# Side-chain changes in a nanobody against a putative pre-16S rRNA nuclease

A phenylalanine on a β-strand, surrounded by binder side chains, marks the site on this target, a putative pre-16S rRNA nuclease from Chloroflexota. All structures and outcomes below are computed predictions, and none was measured. The binder is a 116-residue nanobody, and both chains are numbered sequentially, without an antibody scheme.

Target sequence: MRIMGLDLGSRRIGIAIGDSITGFAFPSDVIFRKDEKADISAILSQIKKNQIGQLVIGMPISMNGKKGQQAEATLQFIDLLKKQSTIDIQTWDERLTTVEANRRLREAGSGKIQKGIEDAVAASILLQAFLDSQRSYAL

Starting design: QVQLVESGGGLVQPRGSLRLSCAASGFTFPIIMVSWYRQAPGKEREMVSTISLIFNRTNYSDSVKGRFTISRDNAKNTVYLHMNSLKPEDTAVYYCNAKDFDGYPWGQGTQVTVSS

Predicted complex (target, then binder):
């Protein structure tokens, strides 16, 4: 069973997939947002196509109060998803993932990066942090 | 289109060593992750080792930890599997699998045979 990570942006949704076999998350896709109904339909299609059993959604936590509106928008999006799916949904702290995504793409030898790839990498960073947290308590 | 070519397989005696290569070409996006899988006759394909190029981390199955090492050469777009202390149970076809943004290409495999 695979886990999907979502990085909910204003114009794009980054998608990552992770599994227990490799132990790693990887960037998978980007949705260019249209409206909430279309966005949710695209996510539900990805869930079915990839046999996803759990969803991890980045929760923007306010560092100075401005991200409180993004957190509310994220919760509303989750509420809409729950009306159409019984999939397990977890939220995860996504602070600083965009800066980290660009750094990691440069380290991987990516010279020219298309718009959208960094969103999928950001989703993989948050999903990887979630995967790591599920294993560390067993040490 | 992304193509992966494995090489370096062959016949080797127990406790011997081999280096497998997975060379990538034809990609339009950075390769994000490379895994080595193996399939012995009558068994399912199993993961051997993975290198995440985004996170610069490696992972190994328990059966090969301490004996195999995965590494990369960015200038050659090649990932290696260094196999040491080989055992007859390591006999299999070894496949590399890459994740780029467009798909999950597989190589055609290279045979490793450890004589018993």
């Amino acid at each position: 069973m695979r886990i999907m990570g979502l990085d909910l942006g204003s114009r794009r949704i980054g998608i990552a997939i992770g599994d227990s076999i490799t132990g790693f998350a990887f960037p998978s896709d980007v949705i260019f947002r249209k409206d909430e109904k279309a966005d949710i339909s695209a996510i539900l299609s990805q869930i079915k196509k990839n046999q996803i059993g759990q969803l991890v959604i980045g929760m923007p936590i306010s560092m100075n109060g401005k991200k409180g509106q993004q957190a509310e928008a994220t919760l509303q999006f989750i509420d809409l998803l729950k009306k159409q799916s019984t999939i397990d949904i977890q939220t995860w702290d996504e602070r600083l993932t965009t800066v980290e995504a660009n750094r990691r793409l440069r380290e991987a030898g990516s010279g020219k990066i298309q718009k959208g790839i960094e969103d999928a990498v950001a989703a993989s960073i948050l999903l990887q942090a979630f995967l790591d947290s599920q294993r560390s308590y067993a040490l | 289109q992304v193509q992966l070519v494995e090489s370096g397989g062959g016949l080797v005696q127990p406790r011997g060593s081999l280096r497998l290569s997975c060379a990538a070409s034809g990609f339009t996006f950075p390769i994000i992750m490379v895994s080595w899988y193996r399939q012995a006759p009558g068994k399912e394909r199993e993961m051997v080792s993975t290198i995440s190029l985004i996170f610069n981390r490696t992972n190994y199955s328990d059966s090969v930890k301490g004996r195999f090492t995965i590494s990369r050469d960015n200038a050659k777009n090649t990932v290696y599997l260094h196999m040491n202390s080989l055992k007859p149970e390591d006999t299999a076809v070894y496949y590399c699998n890459a994740k780029d943004f467009d798909g999950y290409p597989w190589g055609q495999g290279t045979q490793v045979t450890v004589s018993s």

That phenylalanine is target F24, which initially meets binder M33, T50, S52, R57 and N59. The site extends through target F26 and P27 to nearby helices and loops. Each mutant changes the binder and is made from the current lead, the best design so far.

## 1. S52->N

Binder S52, in CDR2, rests against target F24. In a word, the prediction for S52->N is worse, and by a wide margin. No reliable bound arrangement emerges, possibly because the larger amide crowds the ring. The starting design remains the current lead.

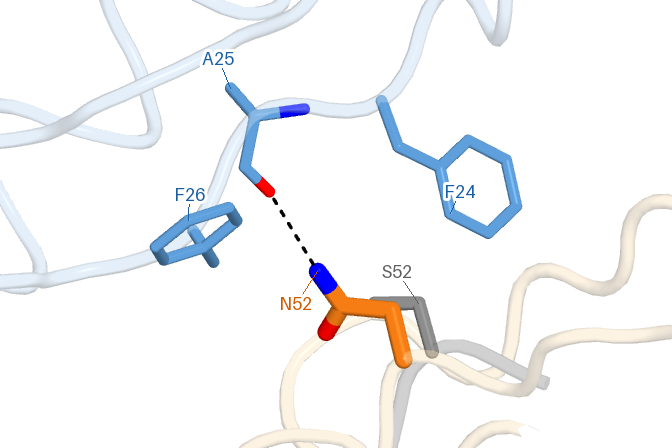
S52->N, with the old side chain in gray, the new in orange, and target F24, A25 and F26 in blue. Here and below, any dashes link polar atoms that lie close in one sampled model; the text counts only contacts that most of the models share.

## 2. F29->S

Binder F29, in CDR1, touches target I117. The F29->S mutant is predicted to gain affinity and becomes the current lead. Serine makes no lasting contact, binder P30 leaves target S110, and binder F101 leaves target V30. These losses do not explain the gain.

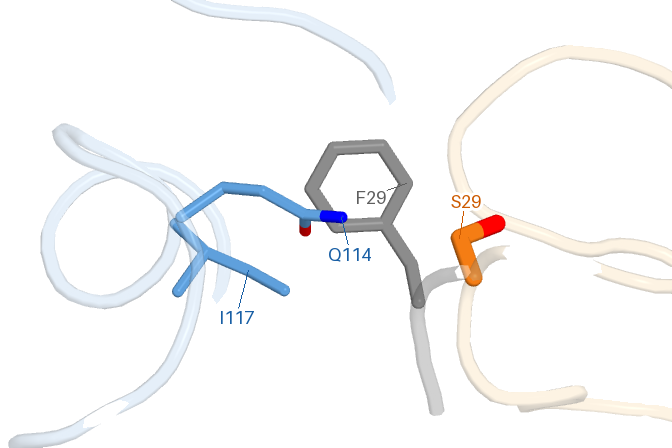
F29->S beside target Q114 and I117.

## 3. K99->R

Binder K99, in CDR3, lies against target F26. In modelled binding, K99->R is about level with the current lead, so lysine stays. Arginine keeps the F26 contact and sits near the like charge of target R2. Either long side chain appears able to cover the ring.

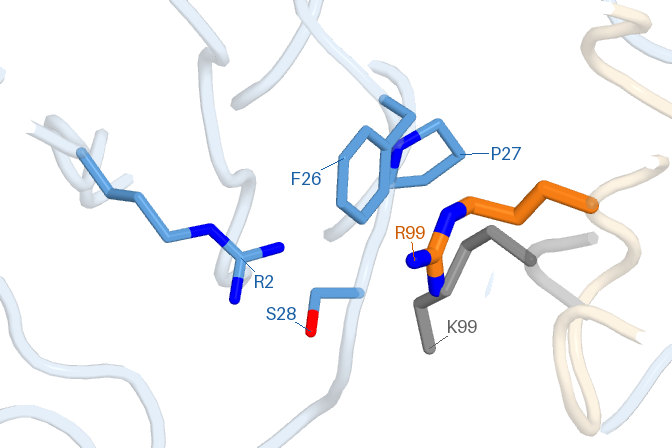
K99->R near target R2, F26, P27 and S28.

## 4. I32->V/T50->H

Binder I32, in CDR1, contacts target P27, while T50, in CDR2, contacts target T22 and F24. Together, the changes are expected to weaken binding greatly, and neither is kept. V32 still meets P27, but H50 retains only F24. Binder M47 leaves target I21, and binder N59 loses its hydrogen bond to the T22 backbone, although new contacts form elsewhere. Histidine may push this target loop away, but neither change is tested alone.

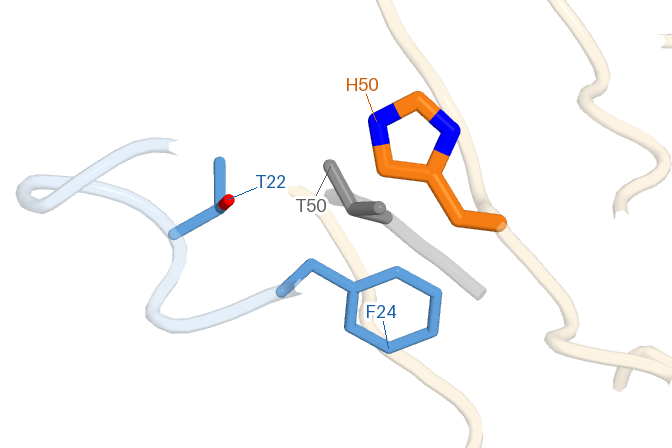
T50->H beside target T22 and F24.

## 5. F101->N

In the current lead, binder F101 of CDR3 sits against target P27 and I117. The short verdict on F101->N is much worse predicted binding, and it is dropped. The nanobody cannot be placed with confidence. A small polar amide probably cannot replace a phenyl ring against these nonpolar residues.

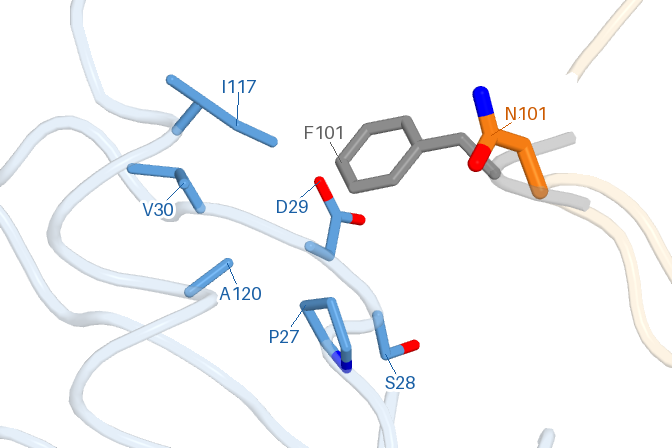
F101->N among target P27, D29, I117 and A120.

## 6. F101->H

Histidine replaces the same ring, which touches target P27 and I117. The F101->H mutant is predicted to lose much affinity, so phenylalanine stays. H101 holds no stable contact, and binder I54 loses its backbone hydrogen bond to target R104. Aromaticity alone seems insufficient when the ring is smaller and more polar.

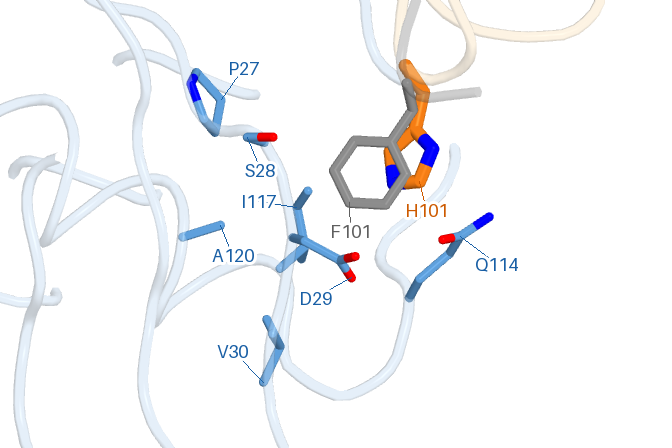
F101->H among target P27, Q114, I117 and A120.

## 7. S29->Y/G103->D

Neither binder S29 in CDR1 nor G103 in CDR3 touches the target consistently. The pair registers as a computed improvement on the current lead, and both changes are carried forward. Y29 lies against target K112, Q114 and I117 and hydrogen-bonds to Q114, while D103 finds no steady partner. Tyrosine's hydroxyl, which the original phenylalanine lacked, may suit this partly polar loop, although the two contributions cannot be separated.

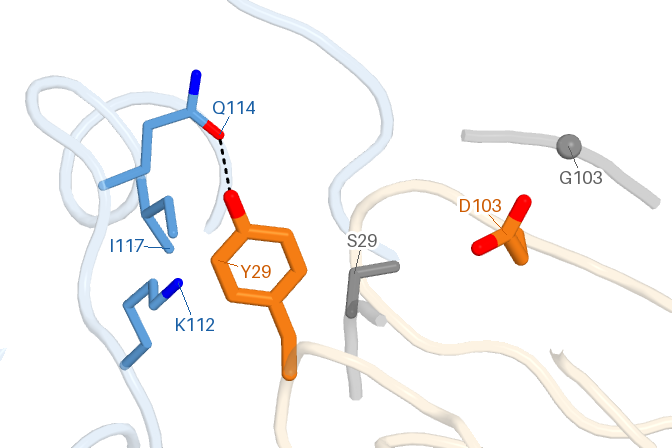
S29->Y/G103->D with target K112, Q114 and I117.

## 8. F55->L

Binder F55, in CDR2, spans the helical target residues R104, S124, I125 and Q128. Leucine here is modelled as weakening binding and is not kept. L55 retains only Q128 of these and picks up target F24. Elsewhere, binder M33 and Y104 leave target F26, among other shifts. A broad, flat ring likely bridges the helices better than a shorter branched chain.

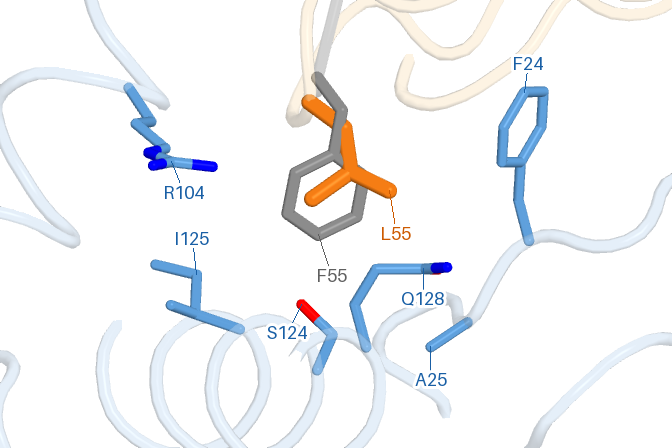
F55->L with target F24, R104, S124, I125 and Q128.

## 9. Y29->L/F101->R

Binder Y29 contacts target K112, Q114 and I117, and F101 now covers target P27, S28, D29, I117 and A120. In brief, the prediction is far worse, and the current lead stands. No dependable complex emerges. A charge at 101 plausibly suits the largely nonpolar patch poorly, but removing the tyrosine may also contribute.

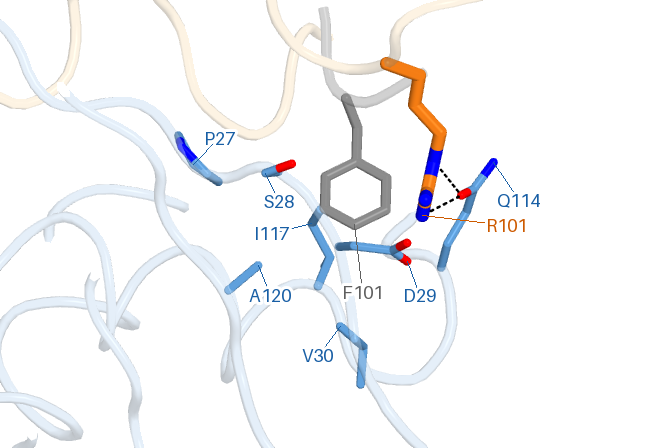
F101->R among target P27, S28, D29, I117 and A120.

## 10. M33->W

Binder M33, in CDR1, leans on target F26. The M33->W mutant is expected to suffer a large loss of affinity and is set aside. Its position on the target is unresolved. Flexible methionine probably fits a space that a rigid, bulky indole cannot.

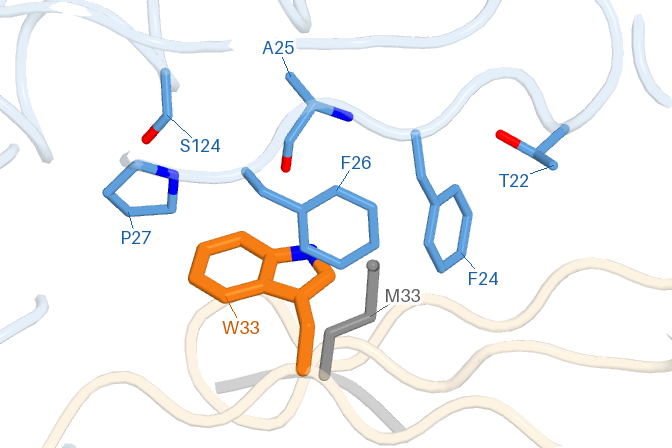
M33->W near target T22, F24, F26 and P27.

## 11. S35->H

Binder S35, in CDR1, only grazes target T22. In computed binding, S35->H is a large regression from the current lead, so serine stays. Histidine gains no steady contact, while binder M47 and T50 lose target I21 and T22, respectively. The added bulk may disturb the neighbors that hold this loop.

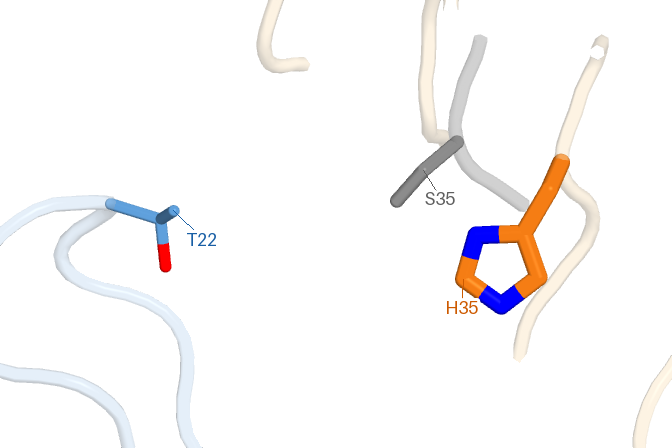
S35->H near target T22.

## 12. T58->R

Binder T58, in CDR2, makes marginal contact with target F24. Arginine here is predicted to worsen binding and is discarded. R58 likewise only brushes F24, and binder I54 loses target P27. The contacts offer no clear cause.

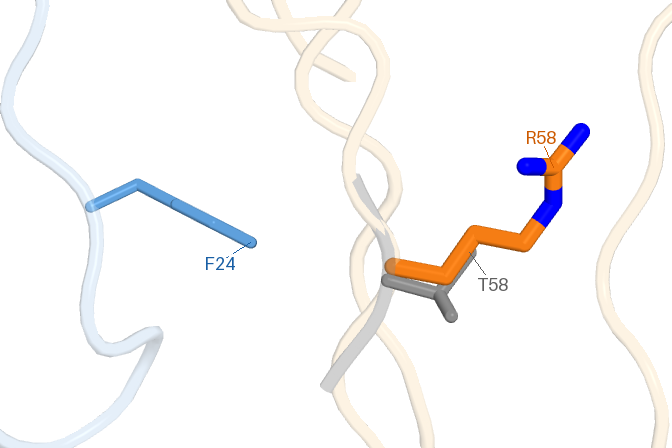
T58->R near target F24.

## 13. F101->N/D102->L

Binder F101 covers target P27, S28, D29, I117 and A120, and its neighbor D102 just reaches target Q114. The predicted result comes down to far worse binding, and neither change is kept. No trustworthy placement is found. F101->N alone had the same effect on an earlier lead, making it the likely cause, with no sign of rescue by leucine.

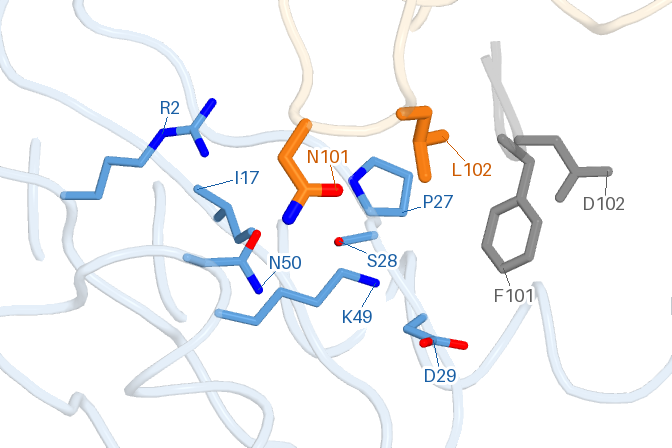
F101->N/D102->L laid onto the earlier design's pose, with target residues including P27, S28, D29, K49 and N50.

## 14. F101->V

Valine replaces binder F101 between the target strand at P27 to D29 and the helix bearing I117 and A120. The F101->V mutant is predicted to lose affinity sharply, leaving the current lead in place. Its binding mode is uncertain. Valine is nonpolar but short, suggesting that the position needs reach as well as hydrophobicity.

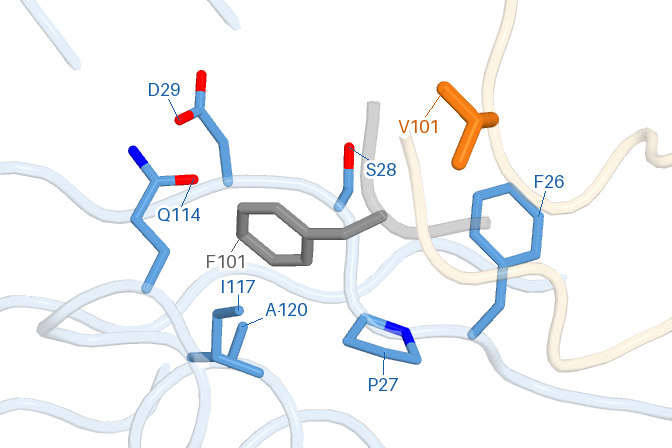
F101->V laid onto the earlier design's pose, near target P27, D29, I117 and A120.

## 15. I32->W

Binder I32, in CDR1, touches target P27. In modelled binding, I32->W is an improvement on the current lead and is kept. W32 contacts target F26, P27 and I117 and hydrogen-bonds to the P27 backbone. Binder M33 also gains target T22, and binder Y104 gains a hydrogen bond to target S28. The indole likely helps by bridging strand and helix while offering its NH to a backbone carbonyl.

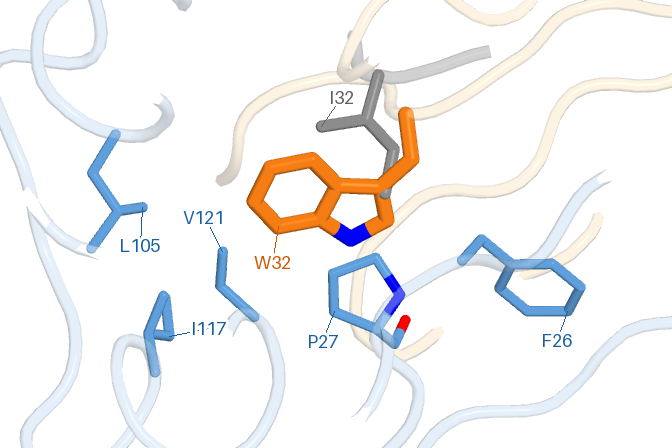
I32->W among target F26, P27, L105, I117 and V121.

## The final design and the target's preferences

The best design overall carries F29->Y/I32->W/G103->D and is predicted to bind far better than the start, with a confidently modelled interface.

Final sequence: QVQLVESGGGLVQPRGSLRLSCAASGFTYPIWMVSWYRQAPGKEREMVSTISLIFNRTNYSDSVKGRFTISRDNAKNTVYLHMNSLKPEDTAVYYCNAKDFDDYPWGQGTQVTVSS

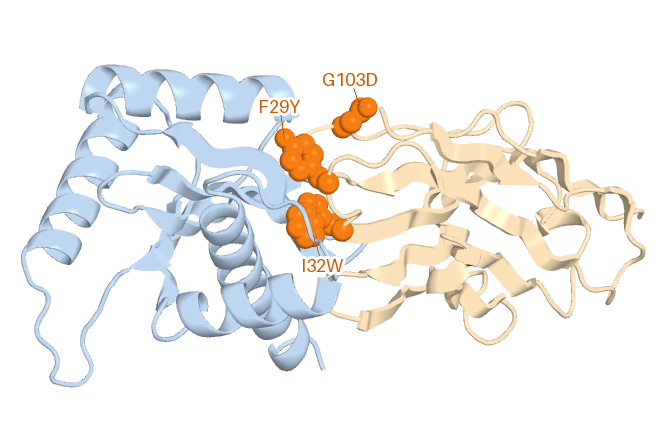
The final complex, with the target in pale blue, the binder in pale orange, and side chains that differ from the start as orange spheres.

The predictions favor large aromatic side chains at three binder positions: F101 and W32 between the target's P27 strand and I117 helix, and F55 across the helical surface. Tyrosine at 29 adds a hydrogen bond to target Q114, although its benefit is seen only alongside D103. Target F26 is covered by binder M33, Y104 and a long side chain at 99, where lysine and arginine fare similarly.

Around target T22 and F24, the predictions favor compact binder residues: S35, S52 and probably T50. The final model also retains polar links from binder I54, R57 and N59 to target R104, D132 and T22, respectively. The changes to avoid, on these predictions, are added bulk at 33, 35, 52 and probably 50, arginine at 58, leucine at 55, and a smaller or more polar side chain at 101.